The target was the phosphocarrier protein HPr from Bacteroidota.

Target sequence: MISKDYVIYSAAGIHARPATALIKLAKTYQSVISLKKGDKTVRLNSMLNILAMATQAGDTLTVLVEGPDETEAAAAIDTFFTEQLKNL

Starting nanobody, numbered sequentially along the chain: QVQLQESGGGLVQAGGSLRLSCAASGNISNIFSTGWYRQAPGKERELVASITNDGGTAYADSVKGRFTISRDNAKNTVYLQMNSLKPEDTAVYYCAARELVASTSGTPLRYLKEYWGQGTQVTVSS

Nothing was measured in the laboratory: all structures and effects on binding are a model's predictions.

## Variant 1: position 110

The substitution p.Arg110Trp, in CDR3, was expected to enhance affinity over the starting design. Arg110 had packed against target Lys36; tryptophan kept that contact and reached target Thr62, while binder Leu109 gained packing on target Asp5. A broad, neutral ring may have suited this spot by covering more surface without placing a positive charge beside lysine. This variant became the reference.

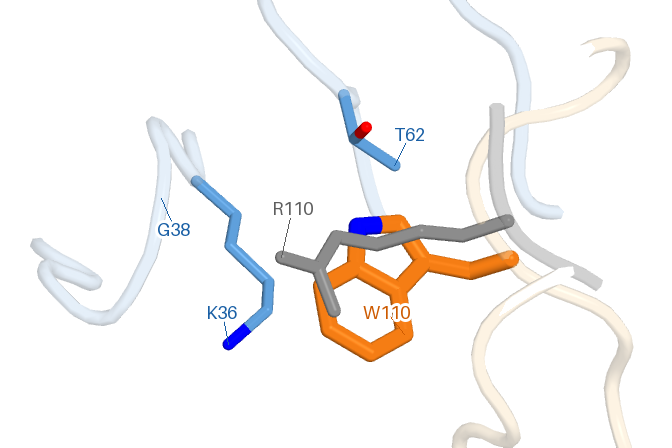
The p.Arg110Trp site, with the old side chain gray, the new one orange, and target Lys36, Gly38 and Thr62 blue. Each close-up shows one of several predicted models, with close polar atoms joined by dashes; the text goes by what most predictions agree on, which may be fewer bonds.

## Variant 2: position 108

With p.Pro108Arg in CDR3, predicted affinity decreased. Pro108 had only grazed target Asp5, and the variant could not be placed reliably on the target. Proline restricts the backbone, so its value may have lain in shaping the loop.

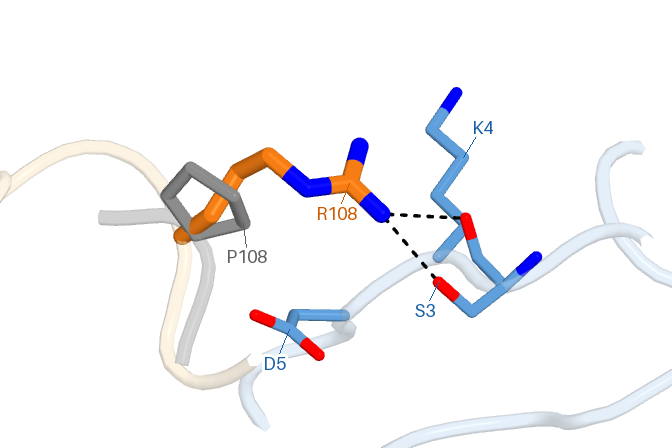
The p.Pro108Arg site with target Ser3, Lys4 and Asp5.

## Variant 3: position 106

The CDR3 substitution p.Gly106Thr was predicted to be very harmful. Gly106 had no lasting target contact, yet replacing it left the binding mode uncertain. Glycine allows backbone angles that branched threonine resists, and the loop may have needed them.

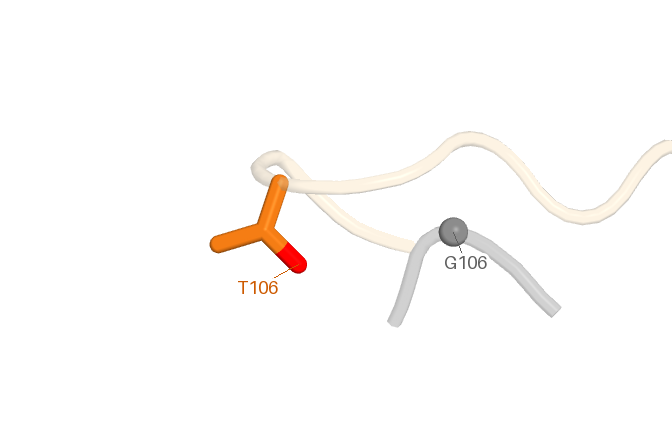
The p.Gly106Thr site overlaid on the earlier pose, with no target residue near enough to draw.

## Variant 4: positions 55, 109 and 112

The combination p.Gly55Pro + p.Leu109Phe + p.Leu112Val was predicted to bind far worse. In CDR2, Gly55 had brushed target Arg43. In CDR3, Leu109 had packed on target Asp5 and Thr60, hydrogen-bonding to Asp5 through its backbone, and Leu112 had rested on target Met1. No dependable pose emerged, and the effects of stiffening one site, enlarging another and shrinking a third could not be separated.

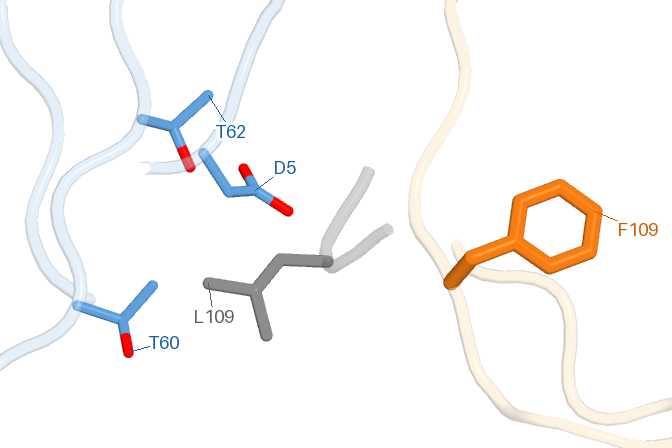
The p.Leu109Phe site overlaid on the earlier pose, with target Asp5, Thr60 and Thr62.

## Variant 5: positions 33, 56 and 98

Under p.Ser33Asn + p.Gly56Asn + p.Arg98Glu, predicted affinity fell sharply. Ser33 in CDR1 had hydrogen-bonded to target Glu66, Gly56 in CDR2 had skimmed target Val32 and Arg43, and Arg98 in CDR3 had packed on target Met1. The variant's placement was unresolved. Reversing a charge near Glu66 may have caused repulsion, but that change was not isolated.

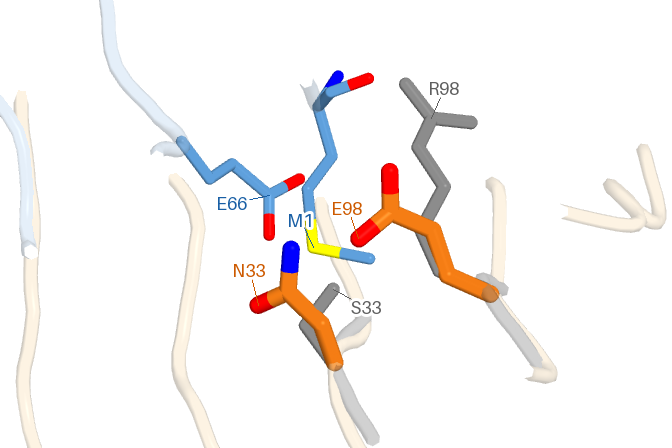
The p.Arg98Glu and p.Ser33Asn sites overlaid on the earlier pose, with target Met1 and Glu66.

## Variant 6: positions 33, 59 and 109

Together, p.Ser33Asp + p.Tyr59Gln + p.Leu109Ile were expected to hurt greatly. The model found no convincing complex. Aspartate would put a negative charge where Ser33 had bonded to target Glu66, and isoleucine would reshape the side chain lying on target Asp5 and Thr60. Tyr59 in CDR2 had only a glancing contact with target Pro68. Any of the three could have contributed.

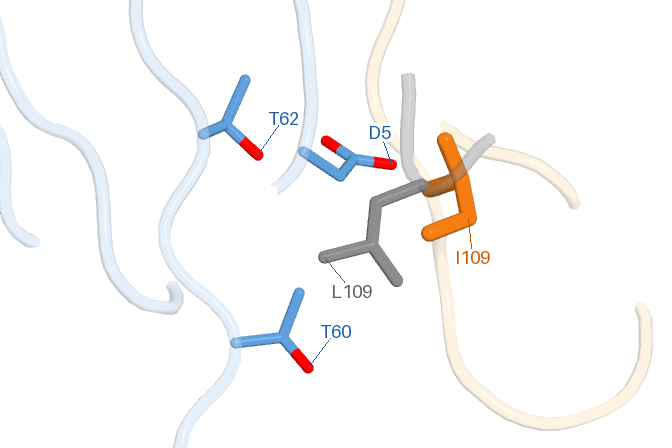
The p.Leu109Ile site overlaid on the earlier pose, with target Asp5, Thr60 and Thr62.

## Variant 7: position 54

In CDR2, p.Asp54His was expected to reduce affinity severely. Asp54 had packed against target Arg43 and formed a salt bridge with it; with histidine, the pose became uncertain. This larger, mostly neutral side chain cannot supply a negative charge, suggesting that the ion pair was an anchor.

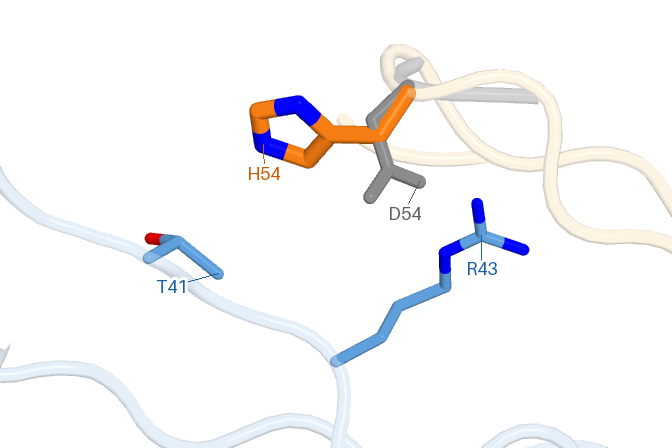
The p.Asp54His site overlaid on the earlier pose, with target Thr41 and Arg43.

## Variant 8: positions 52, 57 and 110

The set p.Thr52Ile + p.Thr57Ala + p.Trp110Arg was predicted to bind better. In CDR2, Ile52 kept threonine's packing on target Val32 and added target Glu66, while position 57 still only brushed Val32. Restored Arg110 gave up target Thr62 and hydrogen-bonded to the target's Gly38 backbone, still packing on Lys36 despite their like charges. Binder Ser50 gained a hydrogen bond to Glu66, and Leu112 reached target Ile2.

Since tryptophan had been favored on its own, the gain plausibly came from CDR2, perhaps through greasier packing on Val32, though no substitution was isolated. All three were carried into the new reference.

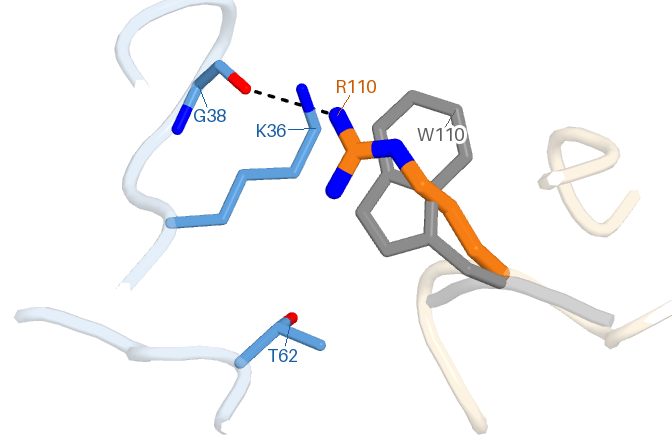
The p.Trp110Arg site with target Lys36, Gly38 and Thr62.

## Variant 9: positions 101, 106 and 111

Predicted affinity dropped steeply with p.Val101Ile + p.Gly106Thr + p.Tyr111Arg. None of these CDR3 positions held a steady target contact before or after. However, binder Leu109 lost its backbone hydrogen bond to target Asp5 and its packing on Asp5 and Thr60. New contacts from binder Arg110 to target Asp5 and Thr62, including a salt bridge with Asp5, apparently did not compensate.

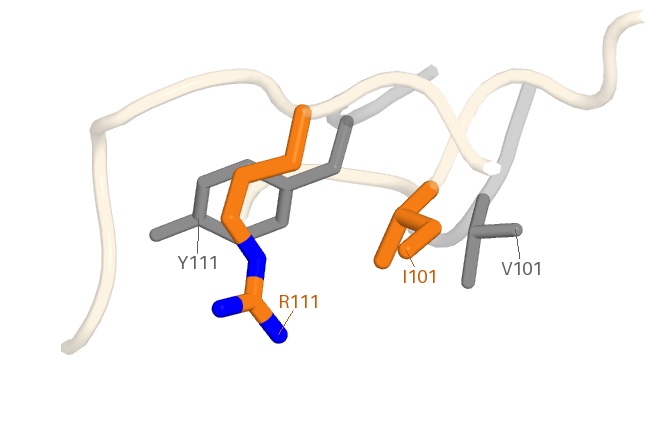
The p.Val101Ile and p.Tyr111Arg sites, with no target residue near enough to draw.

## Variant 10: positions 99, 106 and 112

The CDR3 trio p.Glu99Pro + p.Gly106Thr + p.Leu112Ile was predicted to be highly harmful. Positions 99 and 106 stayed off the target, Ile112 lacked leucine's packing on target Met1, Ile2 and Ser3, and binder Leu109 again lost Asp5 and Thr60. This suggested a disturbed loop without identifying a single cause.

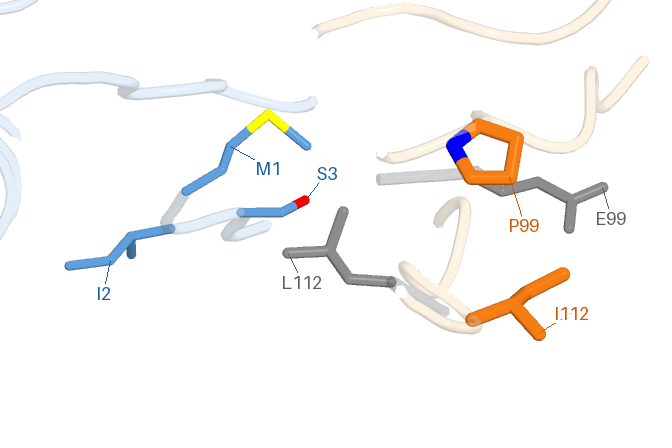
The p.Leu112Ile and p.Glu99Pro sites with target Met1, Ile2 and Ser3.

## Variant 11: position 106

Tried alone on this reference, p.Gly106Thr was expected to reduce affinity greatly. Neither side chain engaged the target, but binder Leu109 lost its hold on target Asp5 and Thr60. This substitution was therefore enough to reproduce the loss shared by variants 9 and 10, probably by altering the loop's shape.

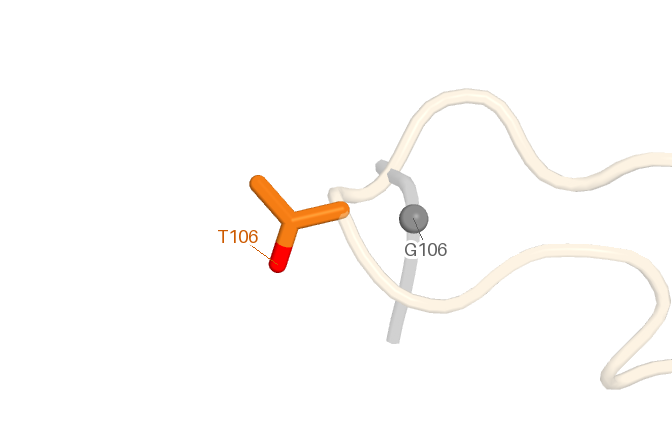
The p.Gly106Thr site, with no target residue within drawing range.

## Variant 12: position 52

The variant carrying p.Ile52His was predicted to bind much worse. Ile52 had packed on target Val32 and Glu66, whereas histidine gave no trustworthy pose. Threonine and isoleucine, both branched near the backbone, had fitted here; a wider, polar ring may not have.

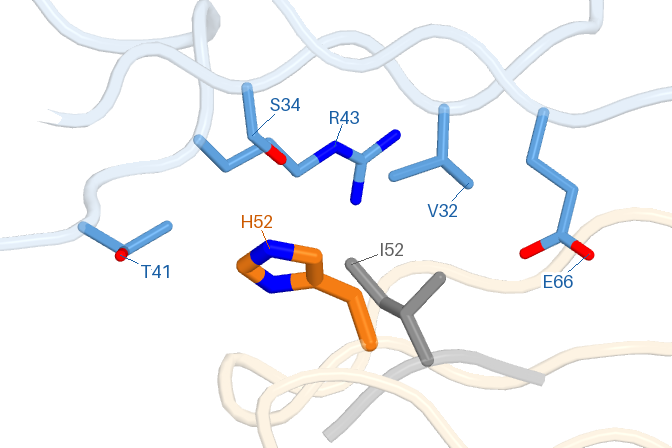
The p.Ile52His site with target Val32, Ser34, Thr41, Arg43 and Glu66.

## Variant 13: position 112

On its own, p.Leu112Ile was expected to help. Both isomers packed on target Met1, Ile2 and Ser3, so the contacts did not explain the gain. The result did suggest that the damage in variant 10 had come from the accompanying substitutions. Ile112 was kept in the new reference.

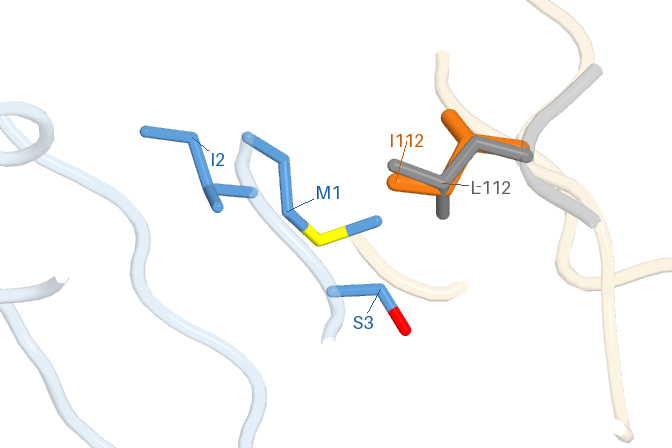
The p.Leu112Ile site with target Met1, Ile2 and Ser3.

## Variant 14: positions 33, 108 and 111

For p.Ser33Ala + p.Pro108Arg + p.Tyr111Arg, predicted affinity decreased. Alanine lost serine's hydrogen bond and packing with target Glu66, and the pose shifted. Arg108 made a backbone hydrogen bond with target Asp5, packed on Tyr6 and formed a salt bridge with Asp78, while Arg111 grazed target Ser3.

Binder Tyr37 picked up Glu66 and binder Phe32 traded target Thr41 for Lys36, but framework Leu47 left target Gly67 and Pro68. The new contacts seemed not to repay those lost.

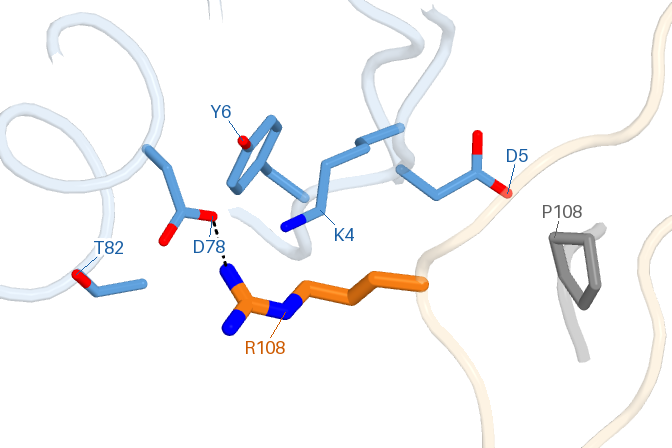
The p.Pro108Arg site with target Lys4, Asp5, Tyr6, Asp78 and Thr82, the old binder overlaid on the new pose.

## Variant 15: position 99

By itself, p.Glu99Pro was expected to hurt badly. Position 99 had no steady target contact in either form, yet binder Leu109 lost its hydrogen bond to target Asp5 and its packing on Asp5 and Thr60. Proline removes a backbone hydrogen-bond donor and limits rotation, which may have distorted CDR3 from a distance.

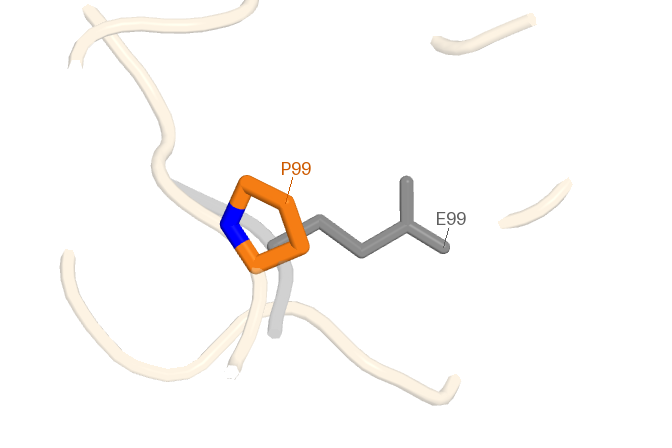
The p.Glu99Pro site, with no target residue close enough to show.

## Variant 16: position 108

Applied alone to this reference, p.Pro108Arg was predicted to be harmful. Where proline had brushed target Asp5, arginine merely brushed Asp5 and Ser3. These faint contacts explained little, but the result fitted a structural role for proline.

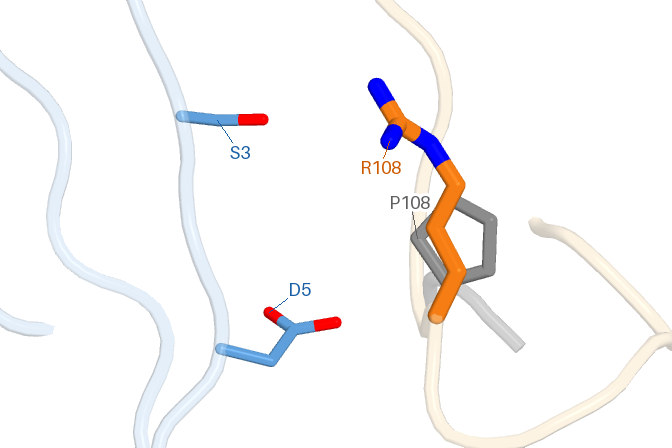
The p.Pro108Arg site with target Ser3 and Asp5.

## Variant 17: positions 33, 108 and 113

The combination p.Ser33Ala + p.Pro108Arg + p.Lys113Glu was expected to reduce affinity markedly. Ala33 lost target Glu66, and neither Arg108 nor Glu113 in CDR3 held the target. The pose shifted, with the same changes at binder Phe32, Tyr37 and Leu47 as in variant 14. Because p.Pro108Arg alone had not done this, the missing serine hydroxyl was a plausible cause of the shift.

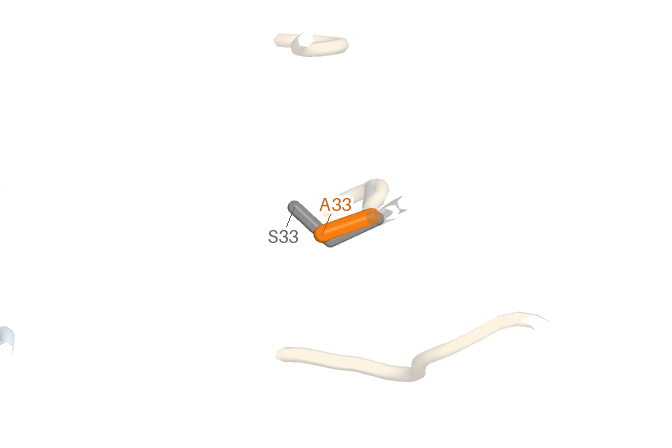
The p.Ser33Ala site, the old binder overlaid on the new pose, with no target residue near enough to draw.

## Variant 18: positions 34, 101 and 108

With p.Thr34Ile + p.Val101Ile + p.Pro108Arg, the nanobody was predicted to bind worse. Positions 34 (CDR1) and 101 stayed off the target. Arg108 engaged target Asp5, Tyr6 and Asp78, binder Arg110 gained target Ser3, and binder Leu109 gained target Lys4. However, Leu109 lost Asp5 and binder Phe32 lost target Thr41. Arg108 appeared to replace existing interactions more than add to them.

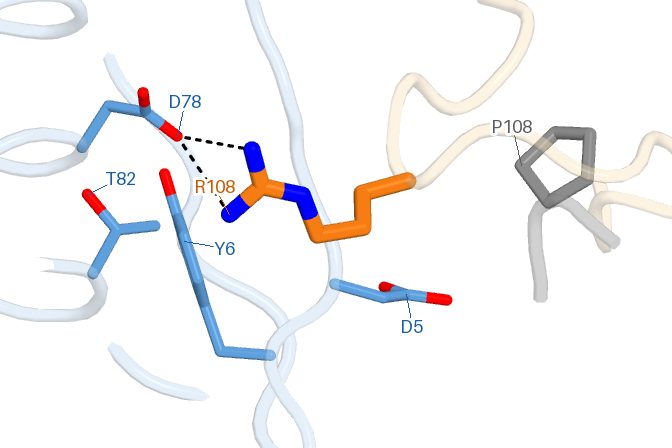
The p.Pro108Arg site with target Asp5, Tyr6, Asp78 and Thr82, the old binder overlaid on the new pose.

## What the predictions favor

The best design was variant 13, carrying p.Thr52Ile + p.Thr57Ala + p.Leu112Ile. It was predicted to bind far better than the start, with a confidently modelled interface.

Final sequence: QVQLQESGGGLVQAGGSLRLSCAASGNISNIFSTGWYRQAPGKERELVASIINDGGAAYADSVKGRFTISRDNAKNTVYLQMNSLKPEDTAVYYCAARELVASTSGTPLRYIKEYWGQGTQVTVSS

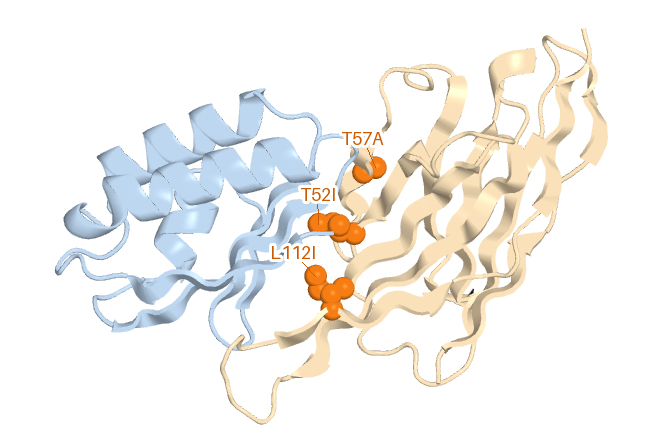
The final complex, with the target pale blue, the binder pale orange and side chains that differ from the start as orange spheres.

The predictions favor hydrophobic cover for the target's strands: binder Phe32 on Met1, Thr41 and Leu64, Ile52 on Val32, Leu100 on Lys36 and Leu64, and Ile112 on the first three residues. Leu109 should keep its packing on target Thr60 and its backbone bond to Asp5. Position 110 accepts a large side chain against target Lys36, either arginine or tryptophan.

Among polar contacts, they favor an acid at binder position 54 facing target Arg43. In the final model, target Glu66 was met by the small hydroxyls of binder Ser33 and Ser50 and a salt bridge from Arg98. Framework Leu47 rested on target Gly67 and Pro68, and Lys64 hydrogen-bonded to target Gln30, though neither binder residue was varied.

The predictions argue against histidine at binder positions 52 and 54 and, less directly, against replacing Ser33. They also favor keeping Gly106 and Pro108 and avoiding proline at 99: these positions hardly touch the target but appear to shape the loop that does.